The target is the group II intron-encoded protein LtrA from Streptomyces, possibly a single domain of it: MGWGGGRFDDLYNFVADPGFLLVAWDRVRGNKGSRTAGVDGRTARSVEAGQGVEDFLGGLRSQLKDRSFRPLPVRERMIPKAGGKLRRLGIATVTDRVVQASLKLVLEPIFEGLRS

The starting binder is a nanobody of 119 residues: QVQLAETGGGLVQPGGARTLSCAASESIDSMVIVGWYRQAPGKPRELVAEILIADFINYGDSLKGRFTISRDNAANTVNLQMNNLAPEDTALYYCNAIAFAGSKLRQYWGQGTQVTVSS

Residues are numbered sequentially along each chain, without an antibody numbering scheme. The site is largely helical, with hydrophobic target residues such as Phe8, Leu11, Tyr12, Leu103 and Phe111, loop residues Phe69 and Pro71, and several arginines nearby. The binder's CDR2 lies around target Tyr12 and Phe69, its CDR3 reaches target Arg7 and the stretch from Ile110 to Arg115, and its CDR1 touches target Leu11 and Phe111. All structures and effects on binding described here are a model's predictions, presumably reasonable but never measured.

The first step mutates the binder with Asp55→Ser/Ile98→Thr, and computed binding goes down. Asp55 in CDR2 only grazes target Arg70 and Pro71, whereas Ile98 in CDR3 rests against target Phe111, Leu114 and Arg115. The variant cannot be placed reliably. A smaller, polar threonine may suit that greasy patch poorly, although either mutation could be responsible.

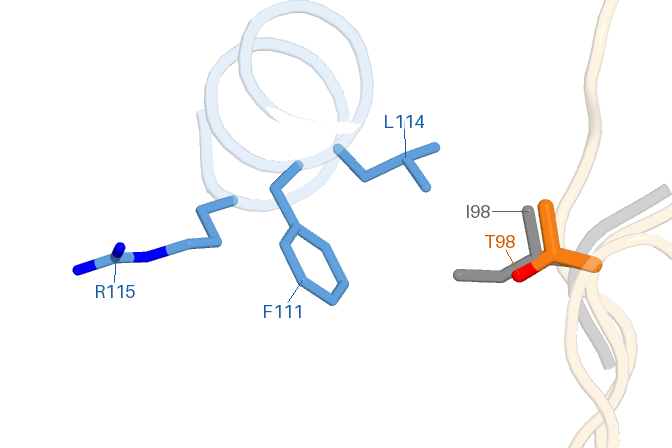
Ile98→Thr beside target Phe111, Leu114 and Arg115, with the old side chain gray, the new one orange and target residues blue. Throughout, dashed lines are the polar contacts of just the one model drawn; a bond that most other predictions lack is treated as absent in the text.

Again from the starting design, Leu52→Thr/Ile53→Leu leaves predicted binding about the same. In CDR2, Thr52 nearly loses touch with target Leu103, while Leu53 keeps the isoleucine's contacts with target Phe8, Leu11, Tyr12 and Leu103. Binder Val32 also picks up target Phe8. The hydrophobic core appears largely preserved, and the pair is not kept.

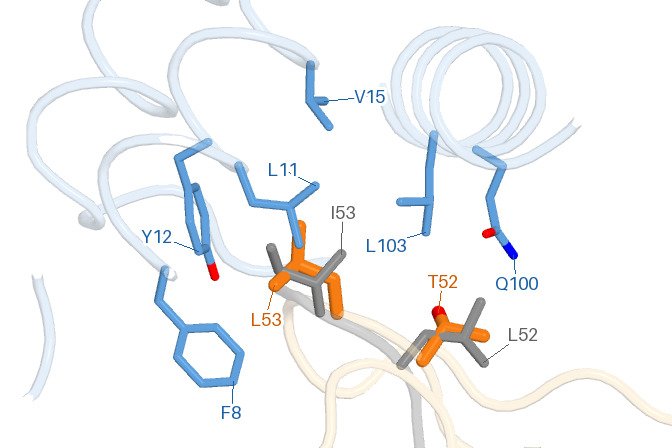
Ile53→Leu and Leu52→Thr near target Phe8, Leu11, Tyr12 and Leu103.

Ser30→Gly/Leu52→Tyr gives a poorer predicted binder. Ser30 in CDR1 makes only a glancing contact with target Phe8, and Leu52 leans on target Leu103. With no dependable placement for the variant, the cause is open: tyrosine may be too bulky, or glycine may loosen CDR1.

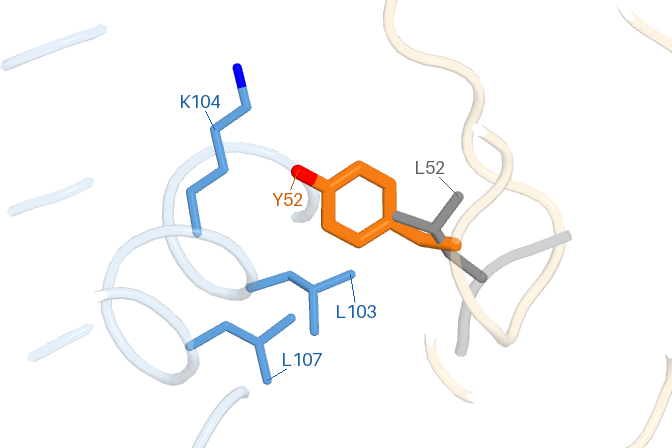
Leu52→Tyr beside target Leu103, Lys104 and Leu107.

With Ile98→Gln/Ser103→Arg, the nanobody is expected to be a weaker binder, and its position on the target becomes uncertain. Both mutations are in CDR3. Glutamine puts an amide where isoleucine meets target Phe111 and Leu114, and arginine adds positive charge where serine brushes target Arg7. Either could be unfavorable.

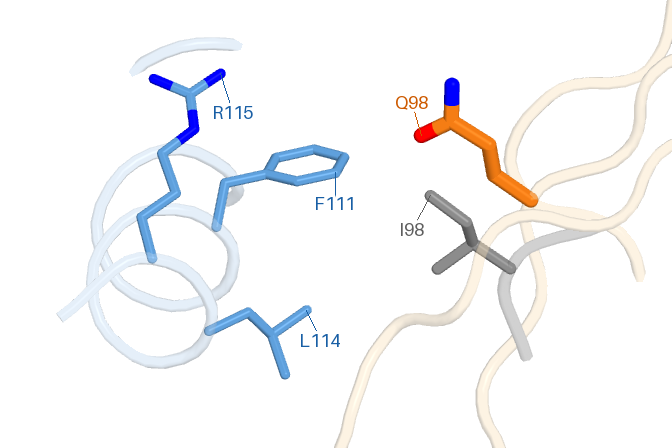
Ile98→Gln next to target Phe111, Leu114 and Arg115.

The next step, Ser30→Arg, raises computed binding. Where serine hardly reaches target Phe8, arginine lies against the ring and forms a salt bridge with target Asp9. Binder Asp55 also gains a salt bridge with target Arg70. These additions apparently outweigh the like charge of nearby target Arg67, and this becomes the best design so far.

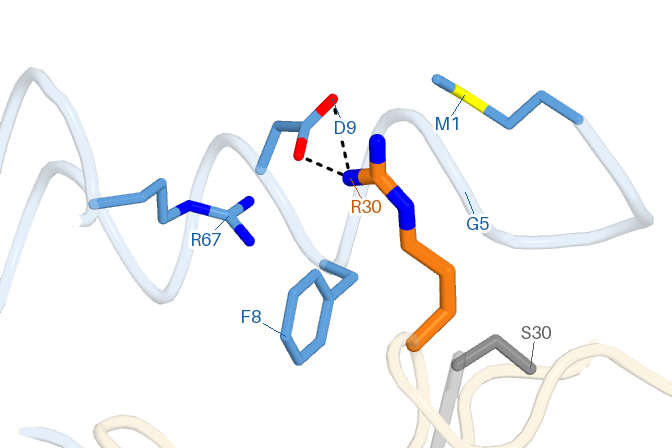
Ser30→Arg among target Phe8, Asp9 and Arg67.

Ser103→Glu makes no appreciable difference to predicted binding. The glutamate turns a faint contact with target Arg7 into a salt bridge, but an ion pair may gain little once both partners give up water. Ser103 stays.

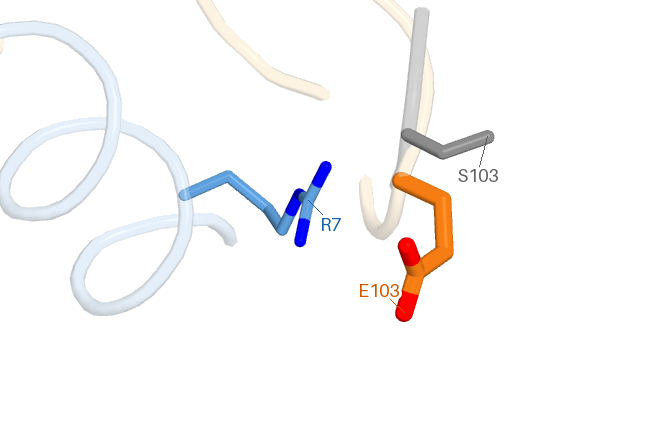
Ser103→Glu facing target Arg7.

Computed binding also holds level with Ile33→Val/Phe56→Tyr. In CDR1, Val33 touches target Phe111 as isoleucine does. In CDR2, Phe56 nestles among target Phe69, Pro71, Asp96, Val99 and Gln100; tyrosine instead hydrogen-bonds to target Gln100 and leans on Leu103. Binder Val32 and Ile53 lose contact with target Leu107 and Leu103, respectively. Gains and losses may cancel, and neither mutation is adopted here.

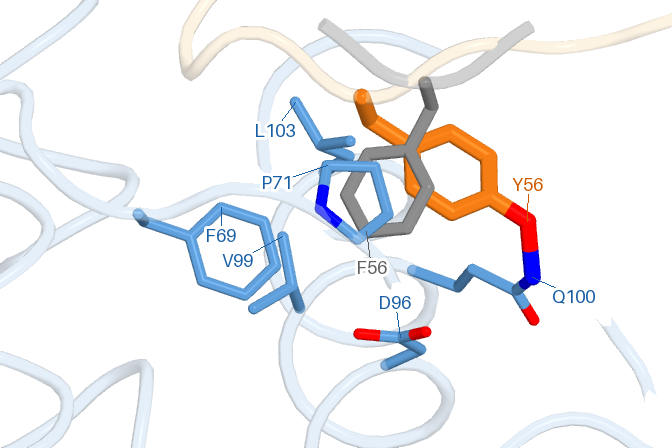
Phe56→Tyr with target Phe69, Pro71, Gln100 and Leu103.

Ile53→Leu/Ala54→Tyr yields a far better predicted binder. Leu53 stays against target Tyr12 and Leu103 and exchanges Phe8 for Leu11, while binder Val32 takes up target Phe8. Ala54 reaches only target Tyr12 and Phe69, but tyrosine extends to Val15 and Leu64 and hydrogen-bonds to the Leu64 backbone. The ring seems to fill a hydrophobic recess while satisfying its hydroxyl. Tyr54 is the likelier contributor, since Leu53 appeared in an earlier neutral pair, but it is not tested alone. Both mutations are carried forward.

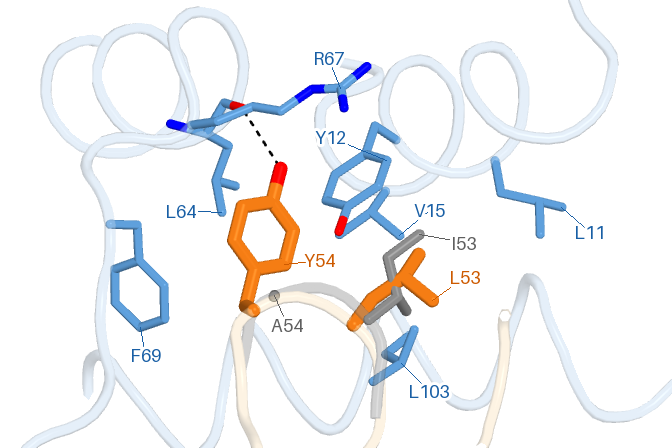
Ala54→Tyr and Ile53→Leu among target Leu11, Tyr12, Val15, Leu64 and Phe69.

After Phe56→Lys/Ser103→Gln, computed binding falls sharply, and the model finds no trustworthy arrangement. Ser103 in the best design so far touches target Arg7 and makes a backbone hydrogen bond with it. Since that position has tolerated glutamate, suspicion falls more on lysine, which replaces the ring beside target Phe69, Pro71 and Val99 with a flexible, charged chain.

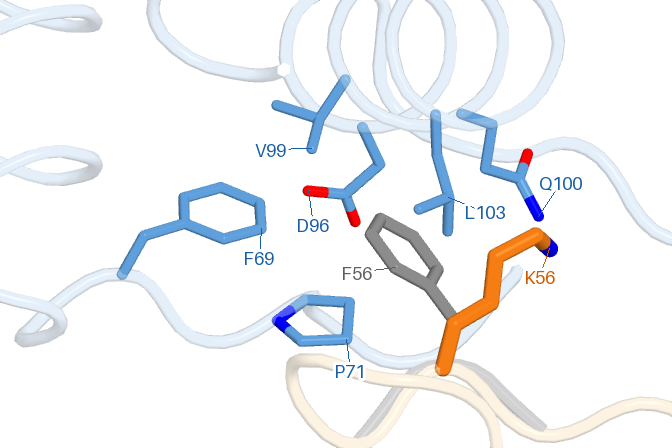
Phe56→Lys laid onto the earlier design's pose, near target Phe69, Pro71, Asp96 and Val99.

Asp29→Met is expected to bind about as well as the best design so far. Both side chains at this CDR1 position merely skim target Phe8, so the added hydrophobic surface seems to have little to meet. Asp29 remains.

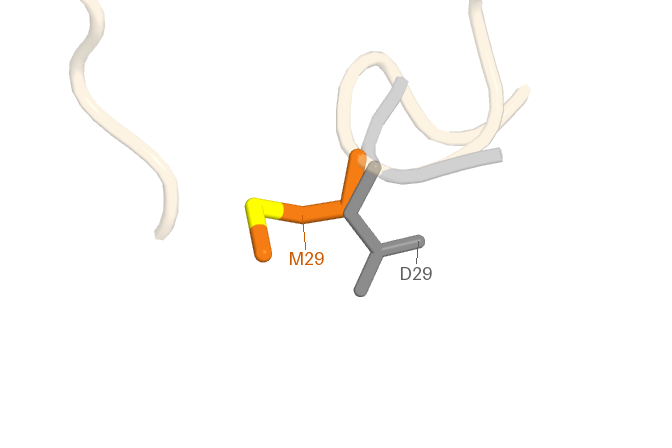
Asp29→Met, with no target residue close enough to be drawn.

Phe56→Leu/Gln107→Tyr produces a much poorer predicted binder, which cannot be positioned with confidence. Leucine is hydrophobic but lacks the broad, flat face that phenylalanine offers target Phe69 and Pro71. In CDR3, tyrosine adds bulk where Gln107 lightly touches target Leu114 and Arg115. The two effects cannot be separated.

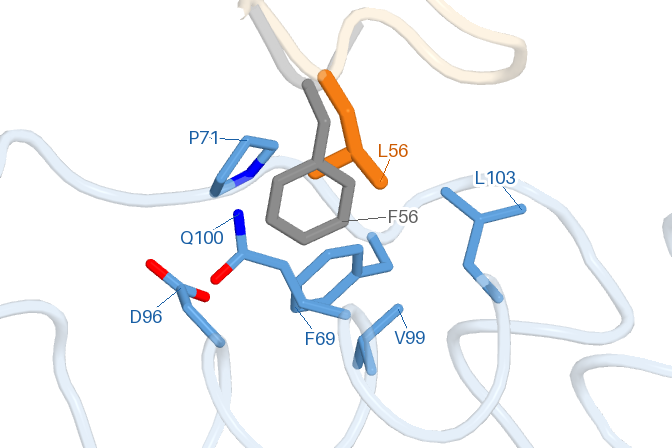
Phe56→Leu laid onto the earlier design's pose, near target Phe69, Pro71 and Val99.

With Ile33→Val/Asp55→Gly, computed binding goes up. Val33 keeps the contact with target Phe111, while Gly55 gives up the salt bridge with target Arg70 and makes no lasting contact. The contacts do not explain the gain. Glycine might ease the CDR2 backbone between Tyr54 and Phe56, but that is conjecture, and both mutations enter the best design so far.

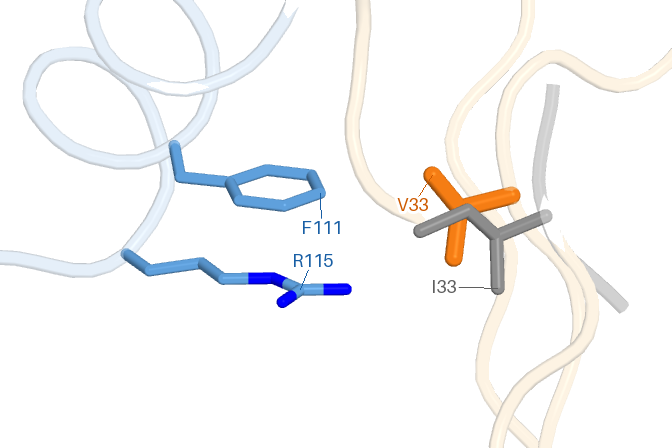
Ile33→Val beside target Phe111 and Arg115.

Asp29→Met/Ser103→Glu leaves predicted binding essentially unchanged. Met29 again only skims target Phe8, and Glu103 now rests against target Met1 and Arg7. Together the mutations are as neutral as each was alone, and they are set aside.

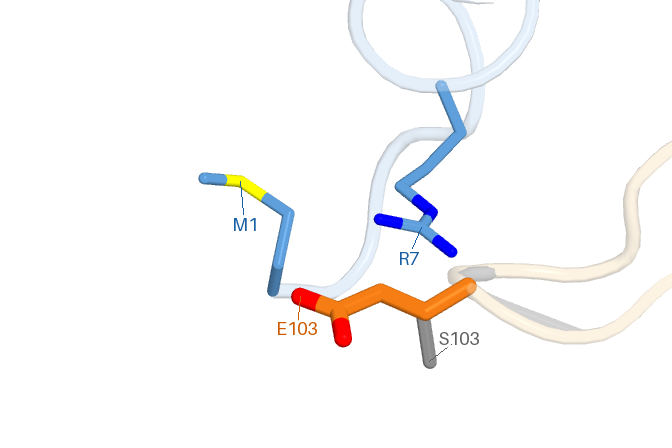
Ser103→Glu near target Met1 and Arg7.

The CDR3 pair Asn96→Thr/Ile98→Val is expected to make a weaker binder. Thr96 loses the asparagine's slight contact with target Arg115. Val98 still meets target Phe111 and Leu114, though with one carbon fewer, and binder Gln107 loses its hydrogen bond to the target Leu114 backbone. This edge of the interface may be fitting more loosely.

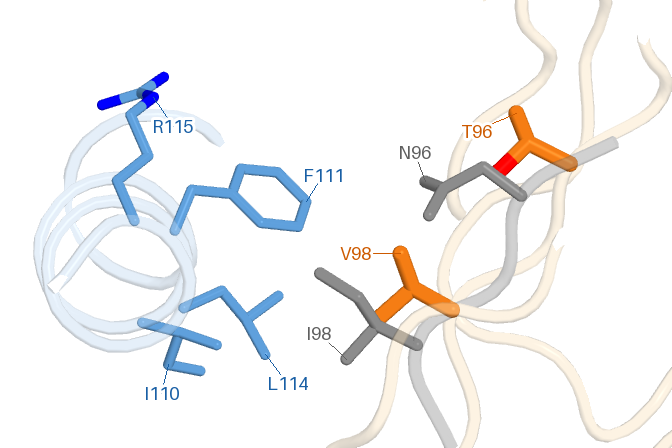
Ile98→Val and Asn96→Thr near target Phe111, Leu114 and Arg115.

Computed binding drops steeply with Tyr54→Asn/Phe56→His, and no reliable complex emerges. Asparagine is probably too short and polar to replace tyrosine against target Val15 and Leu64. Histidine keeps a ring by target Phe69 and Pro71, but a smaller, more polar one.

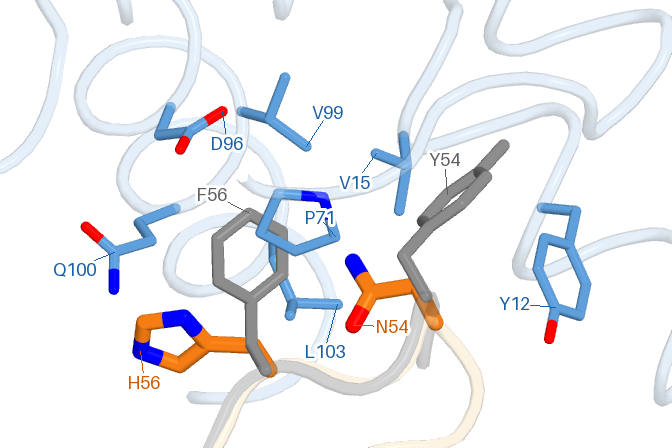
Tyr54→Asn and Phe56→His laid onto the earlier design's pose, near target Tyr12, Val15, Pro71 and Val99.

Tyr54→Val/Phe56→Val is likewise a far poorer predicted binder. Val54 still touches target Tyr12, Val15 and Leu64 but loses Phe69 and the backbone hydrogen bond. Val56 retains only target Gln100 and Leu103, and binder Val32 shifts from target Phe8 toward Leu107 and Phe111. Hydrophobicity alone appears insufficient for this pair of positions, where reach and shape also seem to matter.

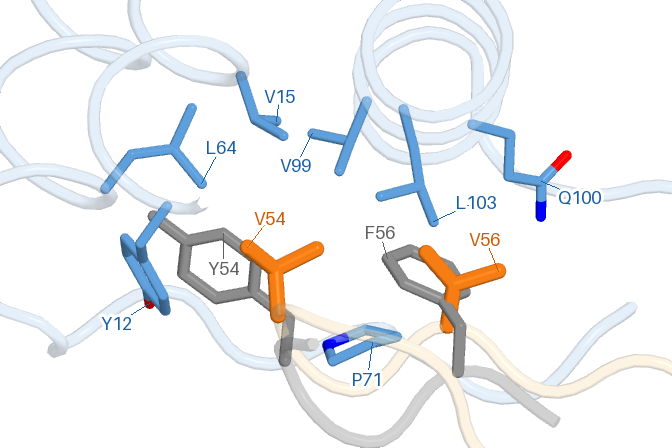
Tyr54→Val and Phe56→Val near target Tyr12, Val15, Leu64, Gln100 and Leu103.

The best design overall carries Ser30→Arg/Ile33→Val/Ile53→Leu/Ala54→Tyr/Asp55→Gly. It is a far better predicted binder than the starting nanobody, and its interface is modelled with confidence.

Its sequence is: QVQLAETGGGLVQPGGARTLSCAASESIDRMVVVGWYRQAPGKPRELVAEILLYGFINYGDSLKGRFTISRDNAANTVNLQMNNLAPEDTALYYCNAIAFAGSKLRQYWGQGTQVTVSS

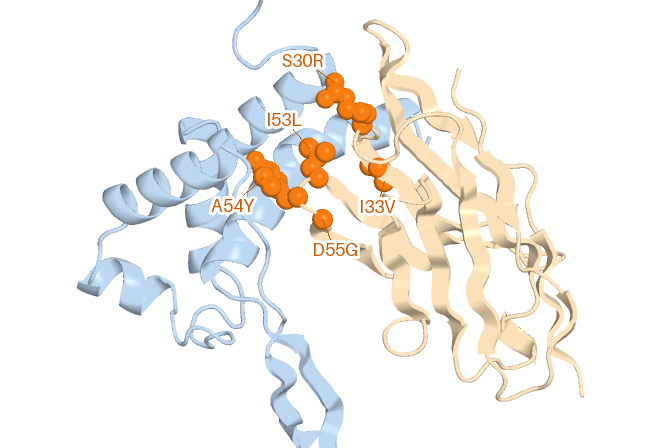
The final complex, with the target pale blue, the binder pale orange and side chains that differ from the start shown as orange spheres.

For this target, the predictions favor a hydrophobic CDR2 with two aromatic anchors: tyrosine at 54, reaching target Val15 and the Leu64 backbone, and phenylalanine at 56, against target Phe69, Pro71 and Val99. Aliphatic side chains at binder positions 32, 33, 52 and 53 cover the neighboring helices, and isoleucine at 98 suits target Phe111 and Leu114. At the rim, arginine at 30 is favored for meeting both target Phe8 and Asp9, and glycine at 55 does well in combination with Val33.

The predictions argue against replacing the two anchors with smaller, polar or charged residues, and against shortening Ile98 or making it polar, though all these mutations were tried in pairs. They offer no reward for methionine at binder position 29 or glutamate at 103, even when the glutamate forms a salt bridge.